# Tuning an antibody Fv against a STAS domain-containing protein

An arginine on a helix of the target, a STAS domain-containing protein, is the landmark of this site: the starting antibody Fv reaches it with acidic side chains from both its heavy and light chains. No binder here has been made or tested, so every structure and binding effect is a prediction.

Target sequence: MTINLPDSPSAPTVDPHWTMSHGDSAFYEIKFTQGTTLNRFLLDEIGSQYCRQNENDRIRVIVHLSGLVDVCPDVAAHLSKAPESTRLALFGNSHVDQVLSGFLMADLSTTKIAKYVTRFDDAIAFLKE

Starting Fv: VH: EVHLVESGGALVKPGGSLKLSCAASGFTFSNIEESWVRQTPDKRLEWVATIRFWVGLGYYPDSVKGQFTISRDNAKNTLYLQMSSLKSEDTAMYYCSIRQRAPMAYWGQGTSVTVSS VL: DVLMTQTPLSLPVSLGDQASISCKSSQSLVFGGGINLLEWYLQKPGQSPKLLVYKASNRLSGVPDRFSGSGSGTDFTLKISRVEAEDLGTYYCFQDLPPPHAFGGGTKLEIK

In silico complex, binder last:
């Protein structure tokens, strides 16, 4: 895996490519700056910040896909290492979002770690399972 | 209830190598961000490495990047710091520190590294 | 990298005094959702540092309420309303933004 991995230690310290907030729901929501590529460095930072902000032992998060333009090939492999109790509601409504959700779930076919949803109520329902 | 014990500190000559260990108990590693912090003789604290648990990437300041490597053995619940090309400015007390979710931070007692000819 | 400046470097006090320690950062420490990623540590002589305050103002469980963290953005303060002997030592602020991280230079709280 050599063509899509940044080798720059400065990527985690540049302007944020993402935000995390807690809306009216019980769950944190992740949003991406428009034009963002998700790589393993960004995934690692998101995971760390989520764990430091989240009081629960289980990972339950809504991921808004609309800012993403690409997902690096090794991201799915890292997501597959998540605990089985993890739930990621991959929220989107465009063809690009649906394609990107497929890249994210490439290695998750045998678990309930992630689900692509187009309605917010479906995201909430999945996180409550 | 979280206990951290560092070991491996020694006197080494400039250019030498050393591997520090931090044995941890009383936590699950699935929630852990783990770090090495050093305290130089002038009492300044310097963060020198962090490993984030899920993806397992190591992060370093420019001062030690390429010189230090953080790693973890999950089976032994042990954190490591591999140090190479040691210089006199690397002389310090080295602490390991574990951050679970807020509001927790746990520190060991430190292990001393002296780099001197 | 984010520079962390603590003042004063040394703070002599009598027991029972109020103490105030300043920490300034070269960049805003506000991250995701308006959270100030600033921590305060105390290192007593012969001991490792111990966390007192996280997210600028939240006391760790077990930390006495005479400790109070405040501030936002680039300017932060730790106050001790009534210094006790066990509060003596060196205080460090720490910025916990995504790496690289940095400590302040320290403030030694000591008896006059």
């Amino acid at each position: 895996m050599t063509i899509n991995l940044p080798d720059s230690p400065s990527a985690p310290t540049v302007d944020p490519h993402w935000t995390m907030s807690h809306g009216d729901s019980a769950f944190y929501e992740i949003k991406f700056t428009q034009g963002t590529t998700l790589n393993r460095f960004l995934l690692d930072e998101i995971g760390s910040q989520y764990c430091r902000q989240n009081e629960n032992d289980r990972i339950r998060v809504i991921v808004h896909l609309s800012g993403l333009v690409d997902v690096c090939p090794d991201v799915a492999a890292h997501l597959s290492k998540a605990p089985e109790s993890t739930r990621l509601a991959l929220f989107g409504n465009s063809h690009v979002d649906q394609v990107l959700s497929g890249f994210l779930m490439a290695d998750l076919s045998t678990t309930k770690i992630a689900k692509y949803v187009t309605r917010f109520d479906d995201a909430i329902a999945f996180l409550k399972e | 209830e979280v206990h951290l014990v560092e070991s491996g500190g020694a006197l080494v000559k400039p250019g030498g190598s050393l591997k520090l260990s931090c044995a941890a108990s009383g936590f699950t590693f699935s929630n852990i961000e783990e770090s090495w912090v050093r305290q130089t003789p002038d009492k300044r604290l310097e963060w020198v490495a962090t490993i984030r648990f899920w993806v397992g990437l190591g992060y370093y300041p420019d001062s030690v990047k390429g010189q230090f490597t953080i790693s973890r053995d999950n089976a032994k619940n042990t954190l490591y710091l591999q140090m190479s090309s040691l210089k006199s400015e690397d002389t310090a007390m080295y602490y390991c520190s574990i951050r679970q979710r807020a509001p927790m931070a746990y520190w060991g007692q430190g292990t001393s590294v002296t780099v001197s000819s | 990298d984010v520079l962390m400046t603590q003042t004063p470097l040394s703070l002599p006090v009598s027991l029972g005094d109020q103490a105030s320690i300043s920490c300034k950062s070269s960049q805003s420490l506000v991250f995701g959702g308006g959270i100030n990623l600033l921590e305060w540590y105390l290192q007593k002589p012969g001991q490792s540092p111990k966390l007192l305050v996280y997210k600028a103002s939240n006391r760790l469980s077990g930390v006495p309420d005479r400790f109070s963290g405040s501030g936002s953005g680039t300017d932060f303060t730790l106050k001790i309303s009534r210094v006790e002997a066990e509060d003596l030592g060196t205080y460090y602020c720490f910025q916990d933004l995504p790496p690289p991280h940095a400590f302040g230079g320290g403030t030694k709280l000591e008896i006059k």

Numbering runs sequentially along each chain, not by an antibody scheme. Each trial modifies the best design so far, the incumbent, and is compared with it.

## Trial 1: heavy arginine 52 to tyrosine, heavy arginine 99 to glutamate, light aspartate 96 to tryptophan

Introduced together, these changes are predicted to impair binding severely. In the incumbent, heavy Arg52 hydrogen-bonds to target Ser48, heavy Arg99 lies against target Arg52, and light Asp96 forms a salt bridge with that same target arginine. The variant has no reliable pose. Removing a like-charge pairing looks sensible, but adding aromatic bulk at polar contacts may outweigh it.

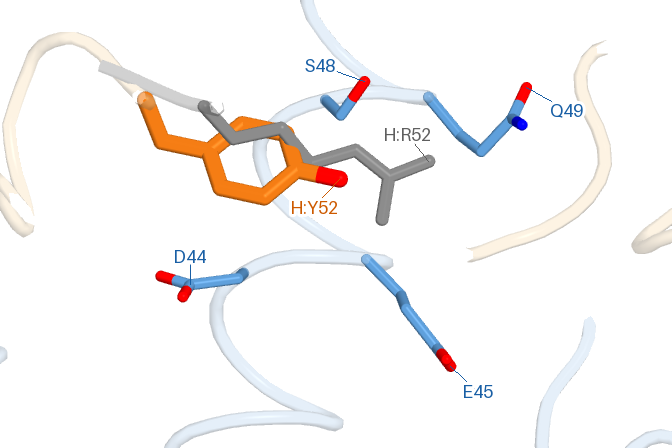
Heavy arginine 52 to tyrosine near target Asp44, Glu45, Ser48 and Gln49, with the old side chain gray, the new one orange and target residues blue. In every panel, a dashed line is a polar contact in that particular model; the description keeps to bonds found in a majority of the models.

## Trial 2: heavy glutamate 33 to arginine, light aspartate 96 to glutamine

What this pair does to predicted binding is reduce it sharply. Both original residues form salt bridges with target Arg52, and heavy Glu33 also hydrogen-bonds to target Ser48. The variant cannot be placed confidently, plausibly because it strips away those acids and points a positive charge at the arginine.

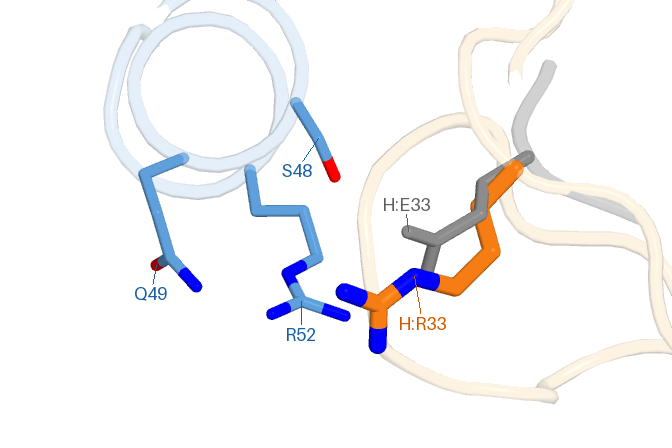
Heavy glutamate 33 to arginine, laid onto the incumbent's pose, near target Ser48, Gln49 and Arg52.

## Trial 3: heavy tyrosine 59 to phenylalanine, light leucine 37 to tryptophan, light proline 99 to arginine

With these changes, the binder is expected to bind far less readily. Heavy Tyr59 hydrogen-bonds to target Asp44 through a hydroxyl that phenylalanine lacks. Light Leu37 only grazes target Gln49 and Gln53, and light Pro99 grazes target Pro12. No dependable pose emerges to separate the missing hydroxyl from the added bulk.

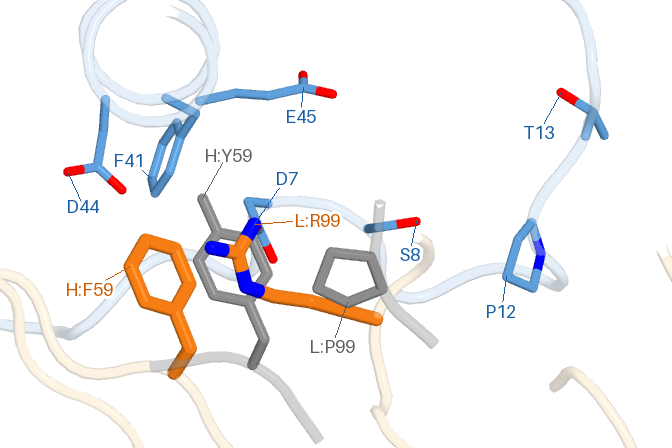
Heavy tyrosine 59 to phenylalanine and light proline 99 to arginine, near target Pro12, Phe41 and Asp44.

## Trial 4: heavy arginine 101 to isoleucine, light aspartate 96 to glutamate, light proline 98 to histidine

I'd call this set a heavy loser for predicted binding. Heavy Arg101 hydrogen-bonds to the backbone of target Asn56, which an isoleucine side chain cannot do. Light Glu96 keeps the charge facing target Arg52 but lengthens its reach, and light His98 replaces a proline resting on target Glu45. The pose becomes uncertain, leaving the culprit unknown.

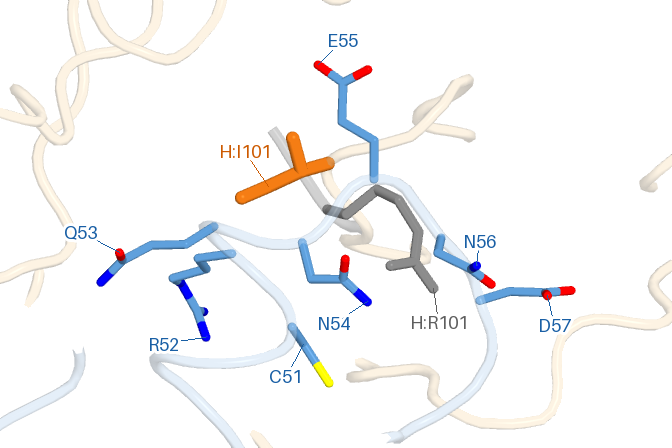
Heavy arginine 101 to isoleucine beside target Glu55, Asn56 and Asp57.

## Trial 5: heavy tryptophan 54 to glutamate, heavy leucine 57 to histidine, heavy arginine 101 to lysine

Against the incumbent, this variant likely loses on binding by a wide margin. Heavy Trp54 covers target Gly47, Leu79 and Ala82, a nonpolar patch that should suit glutamate poorly. The changes also replace heavy Leu57, against target Phe41, and heavy Arg101, against target Asp57. No convincing complex is found.

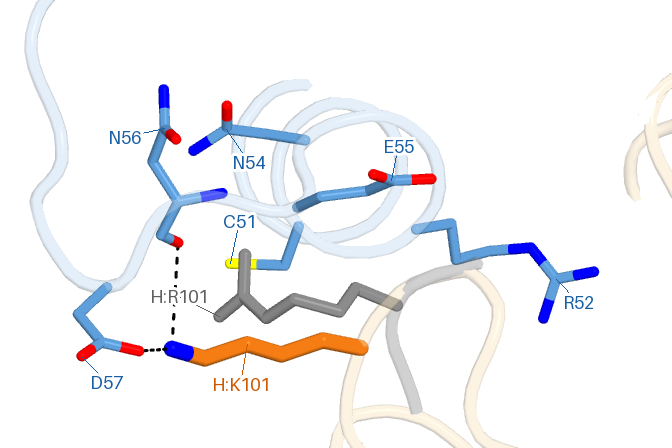
Heavy arginine 101 to lysine beside target Glu55, Asn56 and Asp57.

## Trial 6: light proline 98 to threonine

The predicted call on this change is favorable. Proline rests against target Glu45, whereas threonine has no steady partner. The pose shifts: heavy Asn31 reaches target Cys51, heavy Val55 gains contact with target Arg40 and a backbone hydrogen bond to target Asp44, and heavy Arg52 loses its bond to target Ser48. The benefit seems indirect, perhaps from freeing light CDR3. Light Thr98 is carried forward.

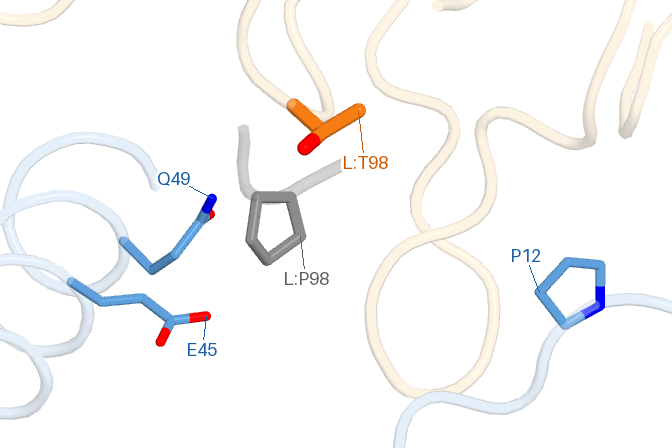
Light proline 98 to threonine near target Pro12, Glu45 and Gln49.

## Trial 7: heavy leucine 57 to isoleucine, heavy arginine 101 to lysine, light aspartate 96 to arginine

In this binder, these changes greatly impair modelled binding. Heavy Leu57 touches target Phe41 and Asp44, while salt bridges join heavy Arg101 to target Asp57 and light Asp96 to target Arg52. The variant lacks a trustworthy pose. Its heavy-chain changes are conservative, so I suspect repulsion between light Arg96 and target Arg52.

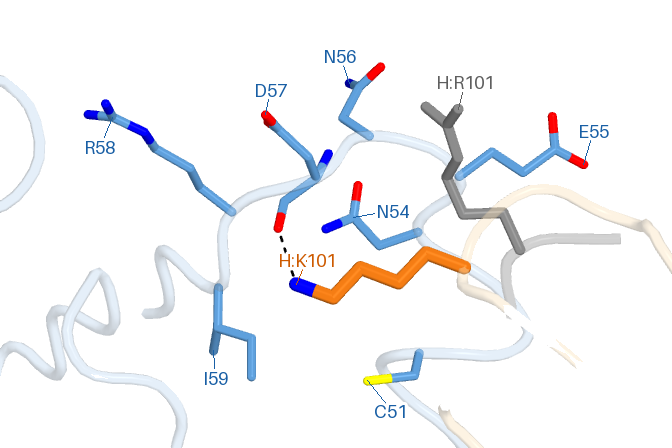
Heavy arginine 101 to lysine near target Glu55, Asp57 and Arg58.

## Trial 8: heavy arginine 52 to threonine, heavy leucine 57 to glycine, heavy arginine 101 to asparagine

The effect on predicted binding is a steep reduction. All three side chains shrink, putting at risk contacts with target Asp44, Ser48 and Phe41 and the salt bridge to target Asp57. The complex cannot be modelled reliably. Losing so much together may be the trouble, which says little about each change alone.

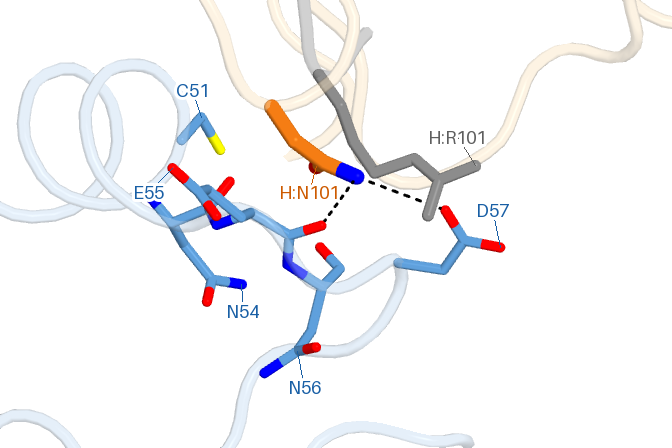
Heavy arginine 101 to asparagine near target Glu55, Asn56 and Asp57.

## Trial 9: heavy asparagine 31 to phenylalanine

With this change, the binder is predicted to bind about as before. Asparagine touches target Cys51, and phenylalanine extends that contact to target Ile59 and Pro83. The ring suits these nonpolar neighbors, yet the extra contact brings no clear gain. The incumbent stays.

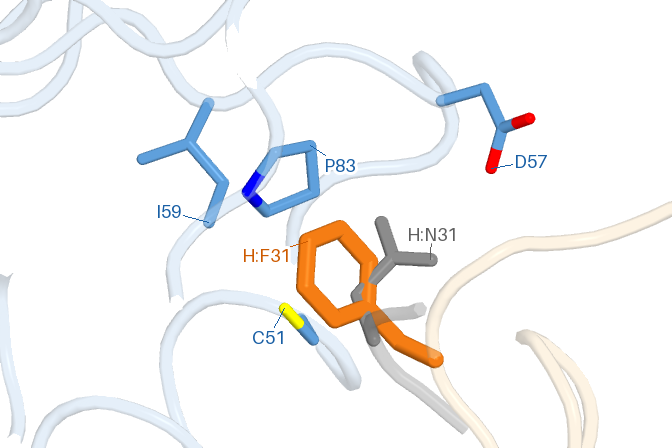
Heavy asparagine 31 to phenylalanine near target Cys51, Ile59 and Pro83.

## Trial 10: heavy valine 55 to serine, heavy glycine 56 to asparagine, light leucine 97 to asparagine

I'd call this combination a big loser for expected binding. Heavy Val55 nestles among target Arg40, Leu43, Asp44 and His78, and serine offers less surface. Heavy Gly56 and light Leu97 only brush the target, though replacing glycine could strain its loop. Without a credible pose, both explanations remain guesses.

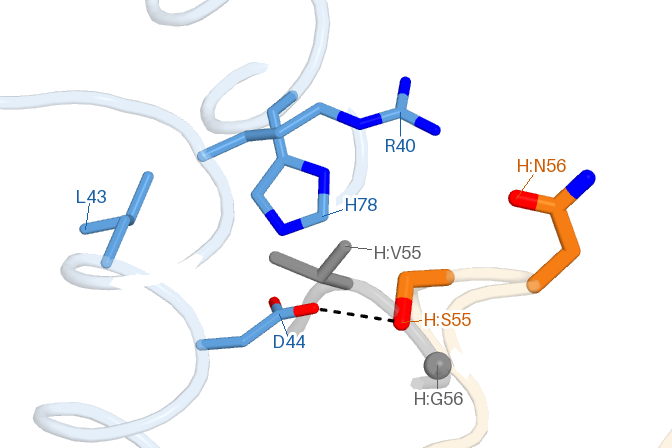
Heavy valine 55 to serine and glycine 56 to asparagine, near target Arg40, Leu43, Asp44 and His78.

## Trial 11: heavy asparagine 31 to phenylalanine, heavy valine 55 to threonine, light aspartate 96 to asparagine

Against the incumbent, this trio likely wins on binding. Heavy Thr55 keeps valine's branched shape and hydrogen-bonds to target Asp44. Light Asn96 trades the salt bridge to target Arg52 for a hydrogen bond, and heavy Phe31 touches target Ile59.

The pose shifts, giving heavy Arg52 a salt bridge to target Asp44, while heavy Trp54 leaves target Leu79 and Ala82 and bonds through its backbone to target His78. Since heavy Phe31 alone ties, the other changes probably contribute. All three are kept.

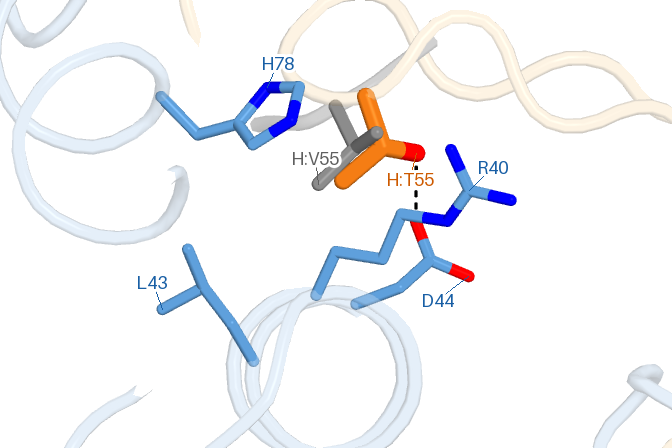
Heavy valine 55 to threonine near target Arg40, Leu43, Asp44 and His78.

## Trial 12: heavy arginine 52 to threonine, heavy proline 103 to arginine, light glycine 33 to asparagine

The computed verdict is favorable. Heavy Thr52 hydrogen-bonds to target Asp44, giving up a salt bridge there but removing a positive charge near target Arg52. Heavy Arg103 bonds to the backbone of target Glu55, which proline merely touches, and light Asn33 has no steady partner. Charge relief and the new bond may both help. All three go forward, including a threonine that fares badly in trial 8's company.

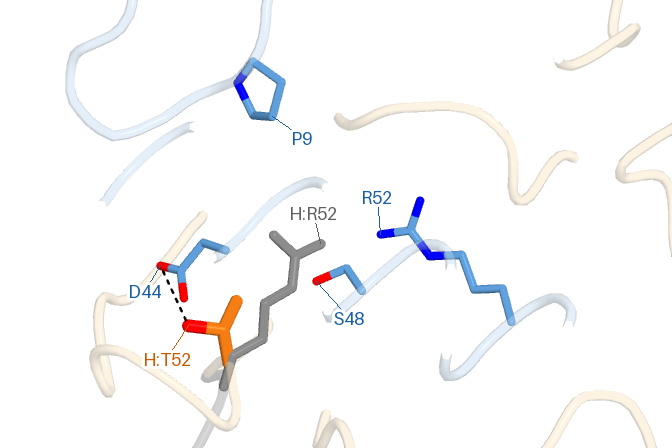
Heavy arginine 52 to threonine near target Asp44, Ser48 and Arg52.

## Trial 13: light asparagine 96 to serine, light leucine 97 to glutamine, light threonine 98 to tyrosine

Together, these changes are predicted to impair binding. Light Ser96 still hydrogen-bonds to target Arg52, but the backbone bond from position 97 to that arginine disappears, as does the bond from light His101. Light Tyr98 touches target Val14, where threonine touches target Pro12. A looser hold on the arginine is a plausible cause.

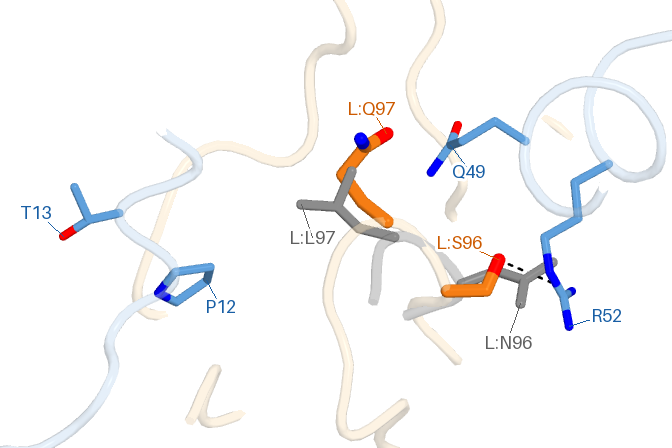
Light leucine 97 to glutamine and asparagine 96 to serine, near target Pro12, Gln49 and Arg52.

## Trial 14: heavy leucine 57 to glycine, light isoleucine 35 to valine

What this pair does to modelled binding is improve it. Heavy Gly57 gives up leucine's contact with target Phe41 and only skims target Asp44. Light Val35, like isoleucine, hardly reaches target Gln53. No new contact appears, so the contacts don't explain the gain. Both changes join the incumbent.

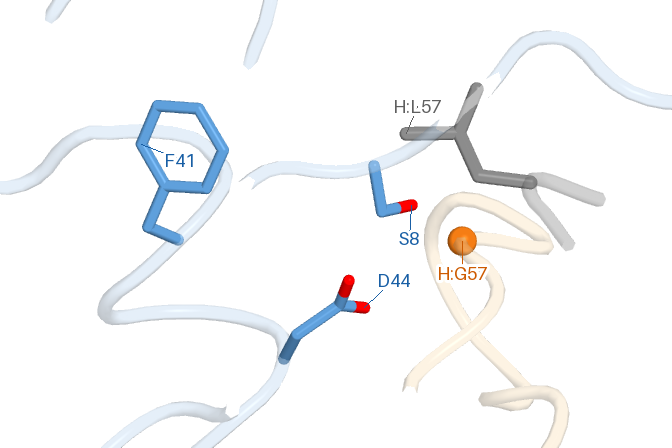
Heavy leucine 57 to glycine near target Ser8, Phe41 and Asp44.

## Trial 15: heavy threonine 52 to aspartate, heavy threonine 55 to isoleucine, light lysine 55 to arginine

The binder is now expected to bind far less readily. Both threonines' hydrogen bonds to target Asp44 vanish, and heavy Asp52 brings a negative charge next to it, despite gaining a bond to target Ser48. Light Arg55 preserves lysine's salt bridge to target Glu55, so the damage probably centers on target Asp44.

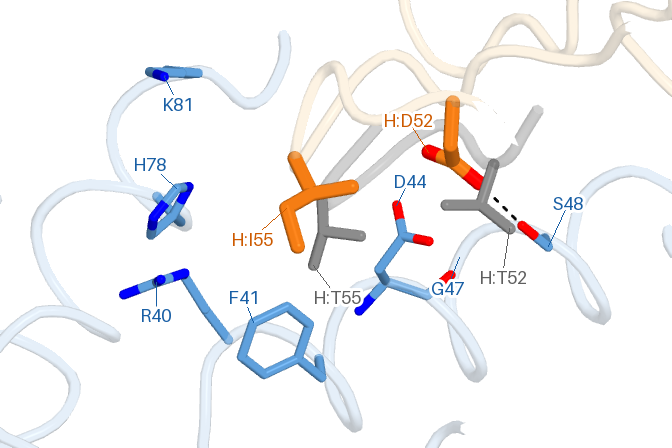
Heavy threonine 55 to isoleucine and threonine 52 to aspartate, near target Arg40, Asp44, Ser48 and His78.

## Trial 16: heavy glycine 58 to isoleucine, heavy arginine 101 to asparagine, light asparagine 96 to leucine

I'd call this set neutral for predicted binding. Heavy Asn101 exchanges the salt bridge to target Asp57 for a bond to the backbone of target Asn56. Light Leu96 stays against target Arg52 and adds a backbone hydrogen bond, while heavy Ile58 just brushes the target's N-terminal stretch. Gains and losses may cancel, and the incumbent stays.

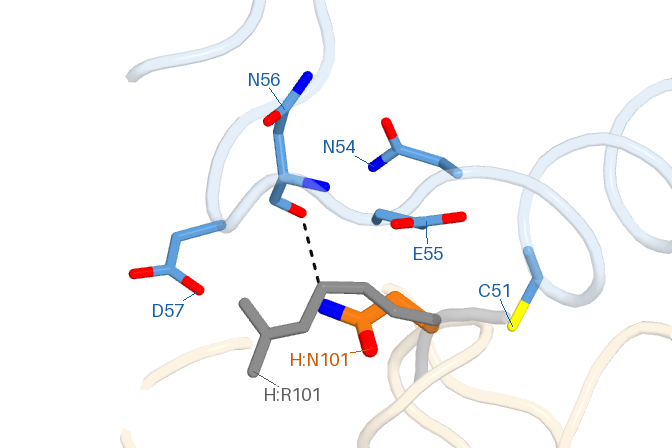
Heavy arginine 101 to asparagine near target Glu55, Asn56 and Asp57.

## Trial 17: light phenylalanine 31 to serine

Against the incumbent, this change likely loses on binding. The ring spans target Trp18, Met20, Gln49 and Gln53, whereas serine only grazes the glutamines. Light Asn33 picks up target Met20 and Gln53, but apparently cannot make up for the lost aromatic cover.

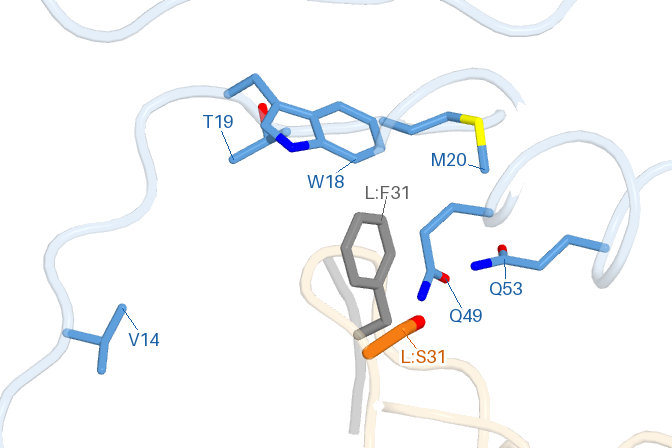
Light phenylalanine 31 to serine near target Trp18, Met20, Gln49 and Gln53.

## What this target wants from a binder

The best design comes from trial 14, and its predicted binding is far better than the start's, with a confidently modelled interface. It carries heavy Phe31, Thr52, Thr55, Gly57 and Arg103, plus light Asn33, Val35, Asn96 and Thr98.

Final Fv: VH: EVHLVESGGALVKPGGSLKLSCAASGFTFSFIEESWVRQTPDKRLEWVATITFWTGGGYYPDSVKGQFTISRDNAKNTLYLQMSSLKSEDTAMYYCSIRQRARMAYWGQGTSVTVSS VL: DVLMTQTPLSLPVSLGDQASISCKSSQSLVFGNGVNLLEWYLQKPGQSPKLLVYKASNRLSGVPDRFSGSGSGTDFTLKISRVEAEDLGTYYCFQNLTPPHAFGGGTKLEIK

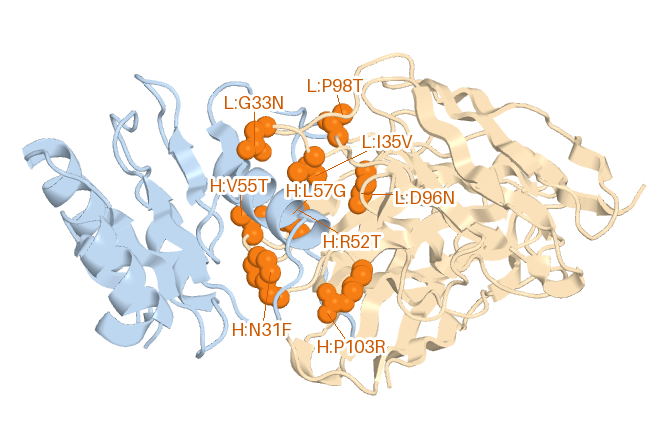
The final complex, with the target pale blue, the binder pale orange and side chains that differ from the start as orange spheres.

Around target Asp44, the predictions favor neutral hydrogen-bond donors: heavy Thr52, Thr55 and Tyr59. At target Arg52, they favor a salt bridge from heavy Glu33, with hydrogen bonds from light His101 and the light Leu97 backbone. Light position 96 need not be acidic.

Target Glu55 and Asp57 pair with positive partners, heavy Arg103, light Lys55 and heavy Arg101, although the last appears replaceable in some company. Aromatic rings cover the nonpolar patches: light Phe31 at target Trp18 and Met20, heavy Trp54 at target Leu43, Leu79 and Ala82, and heavy Phe31 at target Cys51, Ile59 and Pro83. Of these rings, only light Phe31 has support from a change made alone.

The predictions argue against adding positive charge beside target Arg52, placing an acid beside target Asp44, or swapping heavy Trp54 or light Phe31 for a smaller polar residue. Most of those warnings come from combined changes, so weigh them accordingly.